# Mutating a minibinder against a Ruminococcus TetR family regulator

The target is a TetR family transcriptional regulator from Ruminococcus, and the sequence used may be just one domain of it.

Target sequence: MLDKGRCIMTNNIKQERRYRRTEALILNGLTTLLQQKSIKEITVRELADLVDINRSTFYLHYTDIYDLLEKTEQRLLQQLLDAVNQNWTLPETPKNFFAFLEQAFTILSENAQLCSALIGPNGDIAFLRNIEKMIREKGVQTLRSFAPRELREQDLQYAISFALAGCMGLIEHWLKNGCPETPTHMAELTLVLLREGTTSIGVPELAPHALH

Starting minibinder, 65 residues: MVFFIVLYKAALFPVITAMTGESPDKVMEALSEEGLDVLDELPDTPSVRQLKRFFREQLRKLRSR

Predicted starting complex, target first:
């Protein structure tokens, strides 16, 4: 009786570990294939063969490759939201914004291969471009609502576009190279490049010609 | 959606505060409200719903301070 009870509990633990291990194998396989080709070029058969599982085993976890990607992105997003929640809306000081950046870079580095694939050429480029467009439009709208009258409309647009492209470039380059710098270093670099570069534009006596 | 949350604050907050000199808290409230407007224009996916819940909670926190 006791030995059978212990055996049953051991089998449940072993089955749960196998289930989670399979999910990790599938995720690693997806991440590997996304480095090579776009999501629409990936089949369940190819992924299952790569990670050495049956297709039926894949279907125990996911309905298709797109379901796998969506659930993976949801988990990554929740991990990021949990990490940055404490520093999102605290009274904004340089220290609190820096902590947000550090936490964001930390989560990205902990998921570097997946994040690199999602932001790279095999990610959903059209969706990312649409997201960038929407952020740029709302960023300019928000900036205009606070901006002094003397700032040019075109300069607001350039500043936002520069910041978005710069952040995307920093993230993509860092992830592509395997995150060689620490999250702290990346947070410092991002803060310096964005704040010091744009501070002079917002103060009329420090217009672009005054930057040199 | 993961990159949305990072880019939205990392790129916009420092630029807007630096160029306008406006109160950081006012800028964050505006960005949070506009973030919900952006998300309302996207397809209603689980990730979009996750972000909407996050932004609504952050607005509630800001307004209770």
């Amino acid at each position: 009786m006791l030995d059978k009870g212990r055996c049953i509990m051991t089998n449940n633990i072993k089955q749960e570990r196998r289930y989670r291990r399979t999910e990790a194998l599938i995720l690693n396989g997806l991440t590997t294939l996304l480095q090579q080709k776009s999501i629409k070029e990936i089949t369940v058969r190819e992924l299952a063969d790569l990670v050495d599982i049956n297709r039926s085993t894949f279907y125990l976890h996911y309905t298709d490759i797109y379901d796998l990607l969506e659930k993976t992105e949801q988990r990554l997003l929740q991990q990021l939201l949990d990490a940055v929640n404490q520093n999102w809306t605290l009274p904004e000081t340089p220290k609190n914004f820096f902590a947000f950046l550090e936490q964001a870079f930390t989560i990205l580095s902990e998921n570097a291969q997946l994040c690199s694939a999602l932001i790279g050429p095999n990610g959903d480029i059209a969706f990312l471009r649409n997201i960038e467009k929407m952020i740029r439009e709302k960023g300019v709208q928000t900036l205009r609502s606070f901006a002094p009258r003397e700032l040019r409309e075109q300069d607001l647009q350039y500043a936002i576009s520069f910041a978005l492209a710069g952040c995307m470039g920093l993230i993509e380059h860092w992830l592509k190279n395997g995150c060689p710098e620490t999250p702290t270093h990346m947070a410092e670099l991002t803060l310096v490049l964005l704040r010091e570069g744009t501070t002079s534009i917002g103060v009329p006596e420090l217009a672009p010609h005054a930057l040199h | 959606m993961v990159f949305f949350i990072v880019l939205y604050k990392a790129a916009l907050f420092p630029v807007i505060t630096a160029m306008t000199g406006e109160s950081p808290d006012k800028v964050m409230e505006a960005l949070s409200e506009e973030g919900l407007d952006v998300l309302d224009e996207l397809p209603d996916t689980p990730s979009v719903r996750q972000l909407k819940r996050f932004f609504r909670e952050q607005l509630r926190k800001l307004r209770s301070r």

The site was a broad, largely hydrophobic surface formed by several target helices. The binder's first helix ran along it, past target residues including Phe97, Ile135, Leu164 and Met168. Its second helix lay against target Trp88, Lys138 and Phe146, and its third reached the stretch from Glu70 to Thr89.

All structures here, and every gain, loss or lack of change in binding, are computed estimates rather than measurements. Each round tested a binder mutation against the parent, meaning the best design up to that point.

## Round 1: leucine 7 to lysine

Leu7, in the binder's first helix, rested against target Cys167 and Met168. When it was changed to lysine, predicted affinity decreased sharply. The variant could not be placed reliably on the target, probably because a charged amine is costly to bury among nonpolar side chains. The starting design remained the parent.

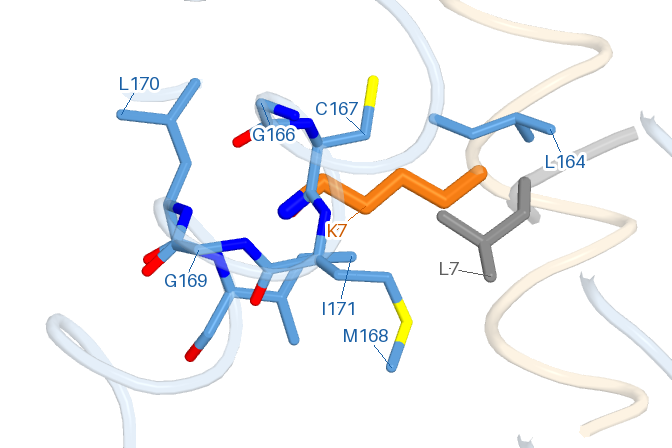
Leucine 7 to lysine, overlaid on the parent's pose near target Leu164, Cys167, Met168 and Ile171, with the old side chain gray, the new one orange and target residues blue. Throughout, dashed lines are the polar contacts of just the one model drawn; some don't hold up in repeat predictions, and the text doesn't count them.

## Round 2: valine 27 to alanine

The next mutation replaced Val27, a second-helix contact for target Phe146, with alanine. Predicted binding was reduced, and the mutation was dropped. Alanine kept no consistent contact, and binder Ile16 and Met19 lost their hold on target Thr142 and Leu143, respectively. A lone methyl group may be too short to support this patch.

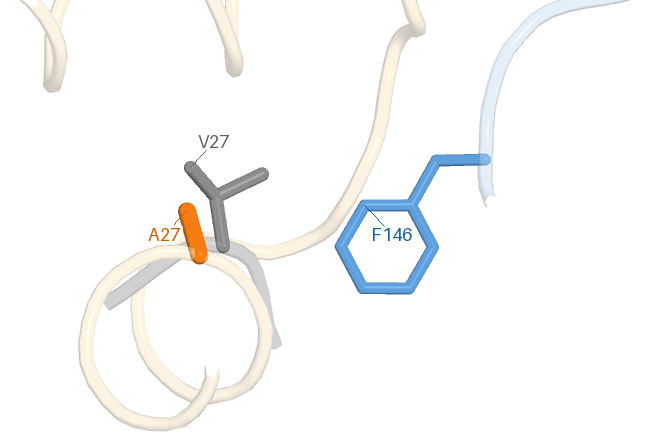
Valine 27 to alanine beside target Phe146.

## Round 3: methionine 19 to valine

Met19, late in the first helix, touched target Leu143 and Ala159. Substituting valine left predicted binding essentially unchanged, so the parent stayed. Valine kept Leu143 and met Gly202 in place of Ala159. A shorter hydrophobic side chain apparently sufficed here.

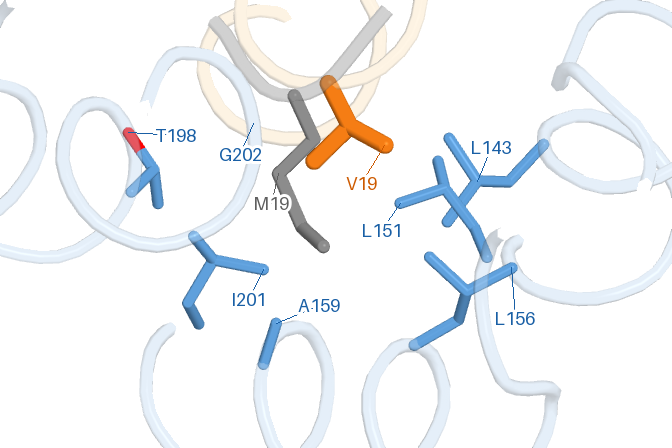
Methionine 19 to valine among target Leu143, Ala159, Thr198 and Gly202.

## Round 4: leucine 7 to asparagine

Binder Leu7, the partner of target Cys167 and Met168, was now changed to asparagine. This was predicted to weaken binding greatly and was rejected. As with lysine, no dependable binding pose emerged. Asparagine is neutral and close to leucine in size, which suggests that polarity itself was the problem.

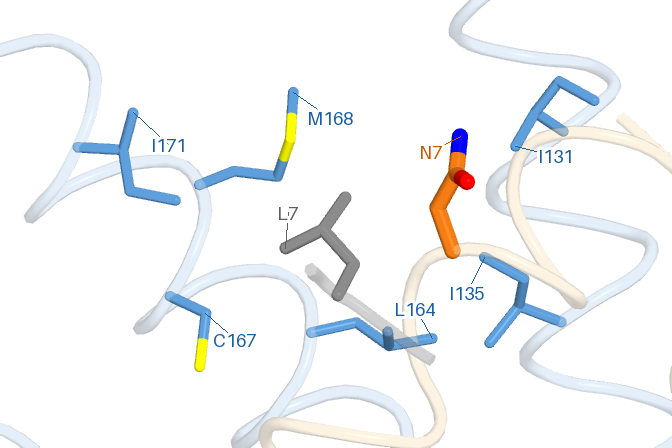
Leucine 7 to asparagine, overlaid on the parent's pose near target Ile135, Leu164, Cys167 and Met168.

## Round 5: methionine 1 to aspartate

At the binder's amino terminus, Met1 leaned on target Phe127. Changing it to aspartate caused a large decrease in predicted affinity, and the parent was kept. The modelled complex was too uncertain to give contacts. Losing a nonpolar contact and bringing a negative charge near target Glu70 could both have contributed.

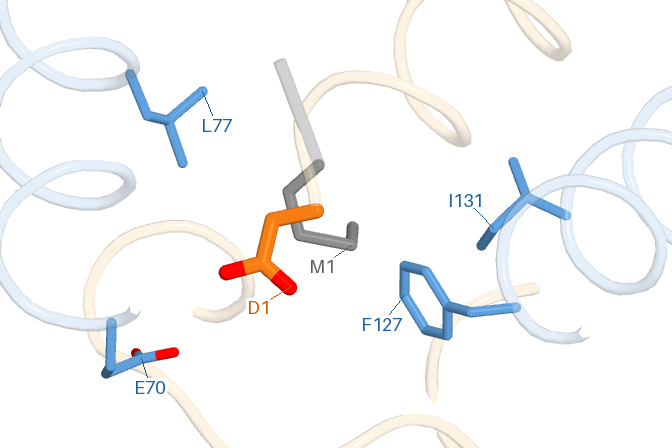
Methionine 1 to aspartate, overlaid on the parent's pose near target Glu70, Leu77, Phe127 and Ile131.

## Round 6: leucine 7 to phenylalanine

Phenylalanine was the next replacement for binder Leu7, which lay against target Cys167 and Met168. Predicted affinity increased, and this variant became the parent. The ring retained Met168, left Cys167, and reached target Leu128, Glu132, Ile135 and Leu164. Together with the lysine and asparagine results, this suggests a hydrophobic cavity with more room than leucine could fill.

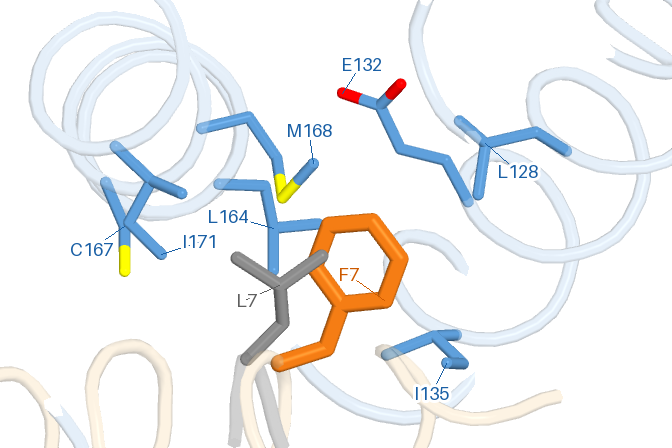
Leucine 7 to phenylalanine among target Leu128, Glu132, Ile135, Leu164 and Met168.

## Round 7: methionine 19 to valine

The mutation of methionine 19 to valine was repeated in the Phe7 parent, where the methionine contacted target Leu143, Ala159, Thr198 and Gly202. Again predicted binding hardly moved, and methionine was retained. Valine touched Leu143, Thr198 and Ile201. In both backgrounds, this patch seemed able to accommodate either nonpolar shape.

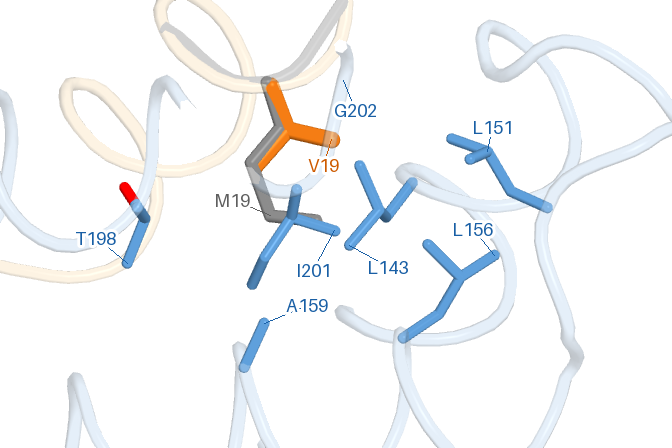
Methionine 19 to valine in the Phe7 background, near target Leu143, Thr198 and Ile201.

## Round 8: valine 15 to phenylalanine

Val15, in the first helix, nestled against target Ala163, Leu194 and Thr198. With phenylalanine in its place, predicted binding was greatly reduced, so valine stayed. The ring contacted Ala159, Ile160, Ala163 and Thr198, but binder Phe7, Ala11 and Met19 each lost a partner on the target. The extra bulk may have wedged the helix out of its preferred fit.

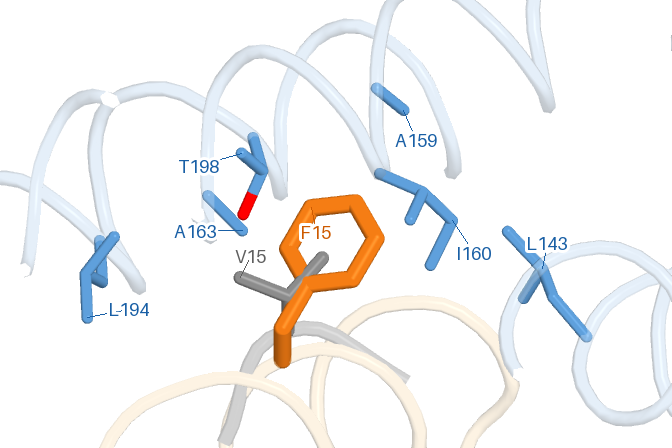
Valine 15 to phenylalanine among target Ala159, Ile160, Ala163, Leu194 and Thr198.

## Round 9: aspartate 25 to alanine

Asp25, near the start of the second helix, touched target Pro91 and hydrogen-bonded to the backbone of Glu92. Its mutation to alanine was predicted to weaken binding severely and was discarded. No trustworthy pose was obtained. Alanine cannot make a side-chain hydrogen bond, so the binder may have lost an anchor on this target loop.

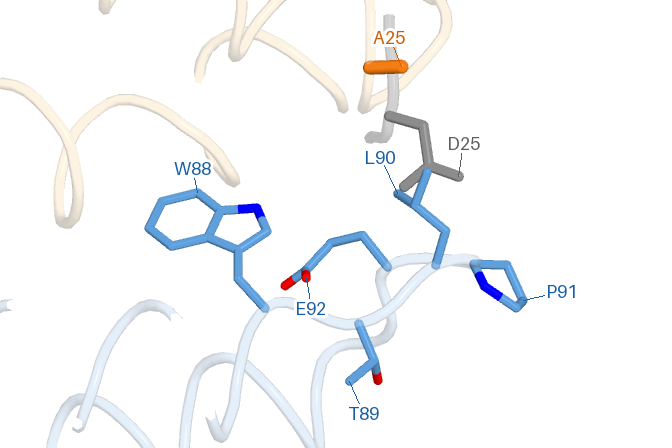
Aspartate 25 to alanine beside the target loop from Trp88 to Glu92.

## Round 10: leucine 42 to methionine

In the loop between the binder's second and third helices, Leu42 lay on target Ile131 and Met134. Predicted affinity decreased when it became methionine, and the parent stood. Methionine kept both partners, so the local contacts do not explain the result. Contacts did shift near the binder's amino terminus, where Phe4 lost target Ile131.

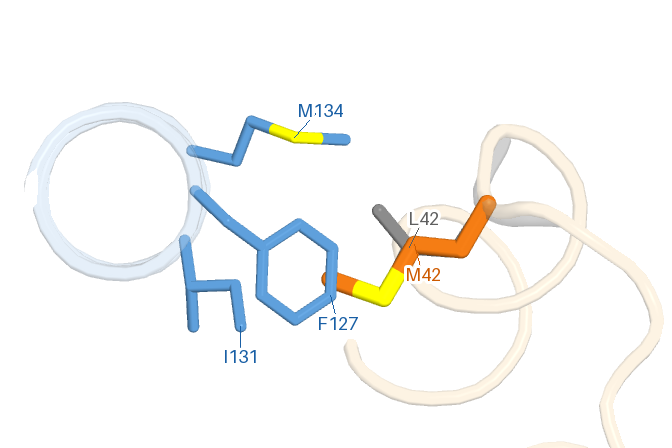
Leucine 42 to methionine near target Phe127, Ile131 and Met134.

## Round 11: alanine 18 to aspartate

Ala18, in the first helix, sat against target Arg195 and was mutated to aspartate. The result was a steep drop in predicted affinity, and alanine was kept. Although a salt bridge might have been expected, aspartate made no lasting target contact. Binder Ala11, Phe13 and Val15 also lost contacts, suggesting that the larger, charged side chain disturbed the seating of the helix.

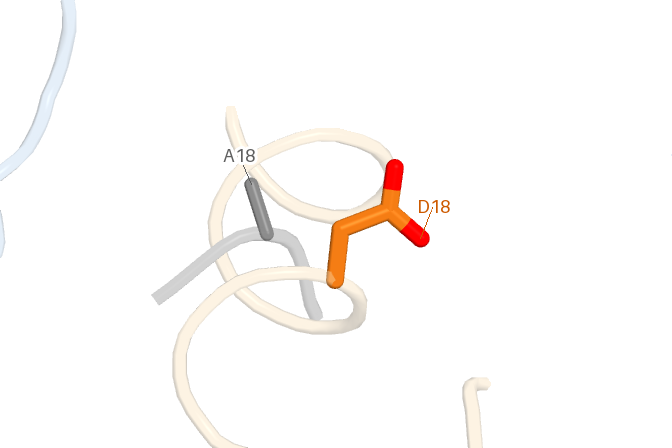
Alanine 18 to aspartate, with the old binder overlaid on the new pose and no target residue close enough to draw.

## Round 12: leucine 12 to glutamate

Leu12, midway along the first helix, contacted target Ile135, Ile160 and Leu164. It was replaced by glutamate. Predicted binding was improved, and the variant, carrying both Phe7 and Glu12, became the parent.

Glutamate only grazed Ile135, Gly139 and Leu164, and these contacts offer no clear reason for the gain. The start of the helix did rearrange: binder Met1 gained target Leu118, while Phe3 gained Leu76 and Leu77 and lost Ile119. The benefit may have come indirectly from this repacking.

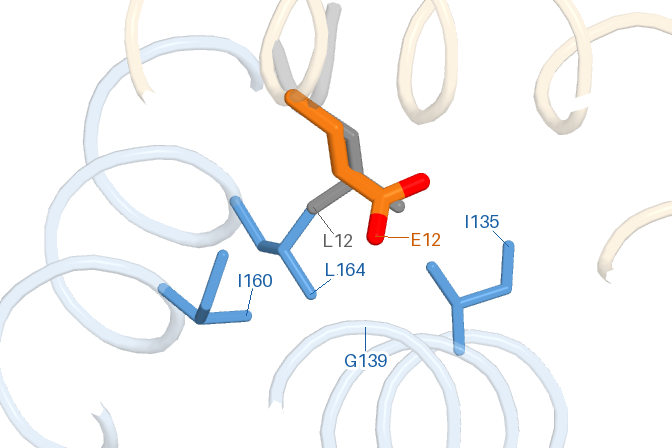
Leucine 12 to glutamate near target Ile135, Gly139, Ile160 and Leu164.

## Round 13: methionine 28 to phenylalanine

From the second helix, Met28 spanned target Trp88, Leu90 and Glu92. Changing it to phenylalanine had little effect on predicted binding, and the change was not adopted. The ring touched only Trp88, while binder Gln58 gained a hydrogen bond to target Asn85. These gains and losses may have balanced out.

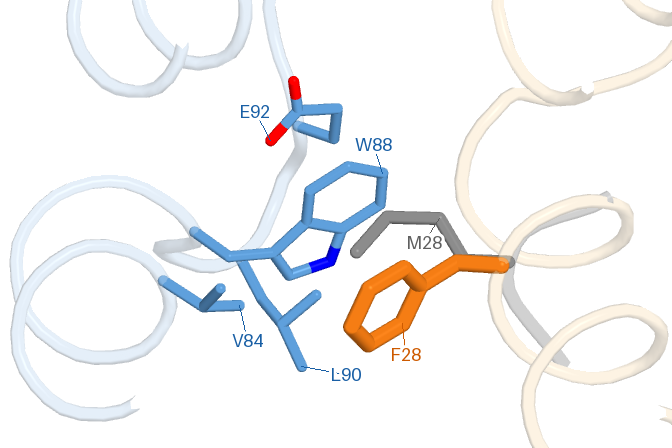
Methionine 28 to phenylalanine beside target Trp88, Leu90 and Glu92.

## Round 14: valine 15 to phenylalanine

Valine 15 was changed to phenylalanine again, now in the Glu12 parent, where it still touched target Ala163, Leu194 and Thr198. Predicted affinity decreased sharply, leaving the parent in place. This time the binder could not be positioned with confidence. The agreement between backgrounds supports the idea that this space is too tight for a ring.

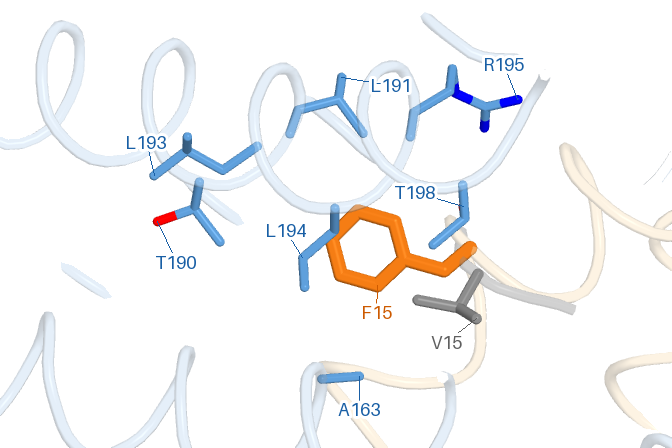
Valine 15 to phenylalanine, overlaid on the parent's pose near target Ala163, Leu194 and Thr198.

## Round 15: glutamate 34 to methionine

Glu34, in the second helix, lay along target Lys138 and hydrogen-bonded to Thr142. With methionine there, predicted binding was about the same, and glutamate was retained. Methionine rested on Lys138, Gly139 and Thr142, so nonpolar contact perhaps made up for the missing hydrogen bond.

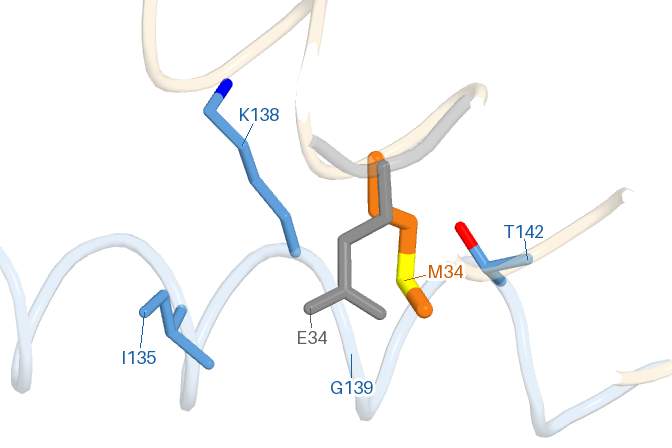
Glutamate 34 to methionine near target Lys138, Gly139 and Thr142.

## Round 16: phenylalanine 54 to valine

Phe54, in the third helix, covered target Leu81 and Val84. Its mutation to valine was predicted neither to strengthen nor to weaken binding appreciably, and the parent was kept. Valine contacted Leu80, Leu81 and Phe100, while several first-helix contacts shifted. The interface seemed able to adjust around a smaller hydrophobic residue.

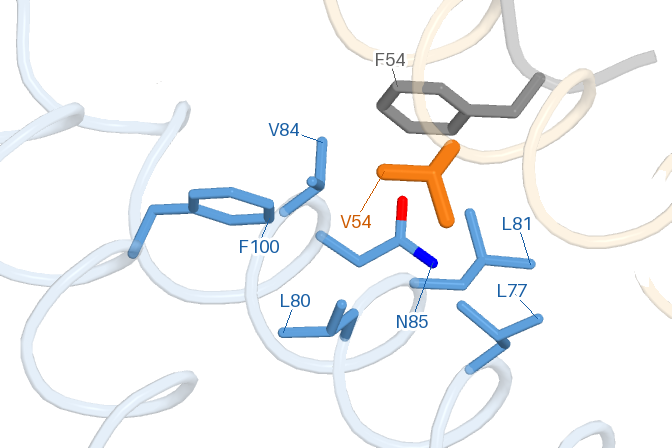
Phenylalanine 54 to valine among target Leu80, Leu81, Val84 and Phe100.

## The resulting design

The best design was the round 12 variant, which combined leucine 7 to phenylalanine with leucine 12 to glutamate. Its predicted binding was improved over the start, and its interface was modelled with confidence.

Final sequence: MVFFIVFYKAAEFPVITAMTGESPDKVMEALSEEGLDVLDELPDTPSVRQLKRFFREQLRKLRSR

In this model, binder Phe7 contacted target Leu80, Ala104, Leu108 and Ile171, while Tyr8 occupied much of the patch that Phe7 had reached in round 6 and hydrogen-bonded to target Glu132. The ring's exact partners therefore depended on the background, although its surroundings stayed mostly hydrophobic.

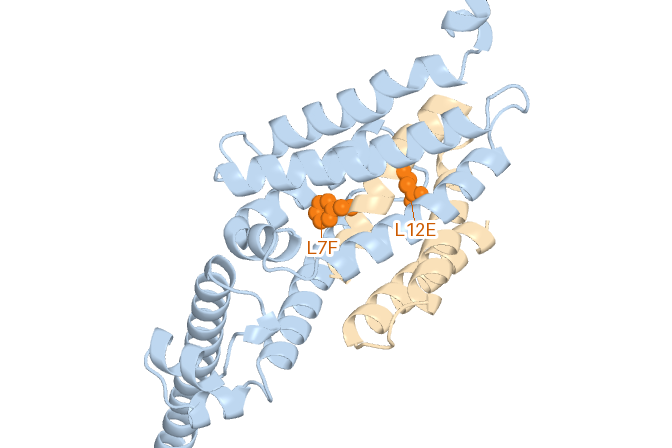
The final complex, with the target pale blue, the binder pale orange and the side chains that differ from the start as orange spheres.

## What this target wants from a binder

The predictions favored a largely hydrophobic first helix, with the binder's Phe3, Phe4, Phe7 and Tyr8 covering the target's nonpolar surface. Of these, only position 7 was varied, and it did best with an aromatic ring. Farther along, they favored compact side chains: Val15 against target Ala163, Leu194 and Thr198, and Ala18 against Arg195. Glutamate was preferred to leucine at position 12, possibly for indirect reasons.

Outside that helix, the models favored keeping binder Asp25 for its hydrogen bond to the target loop, Val27 against target Phe146, and Leu42 rather than methionine against target Ile131 and Met134. Binder positions 19, 28, 34 and 54 tolerated the hydrophobic alternatives tried, without a predicted gain.

The changes to avoid, according to the predictions, were polar or charged residues at binder position 7, aspartate at 1 or 18, a bulky ring at 15, and trimming 25 or 27 to alanine.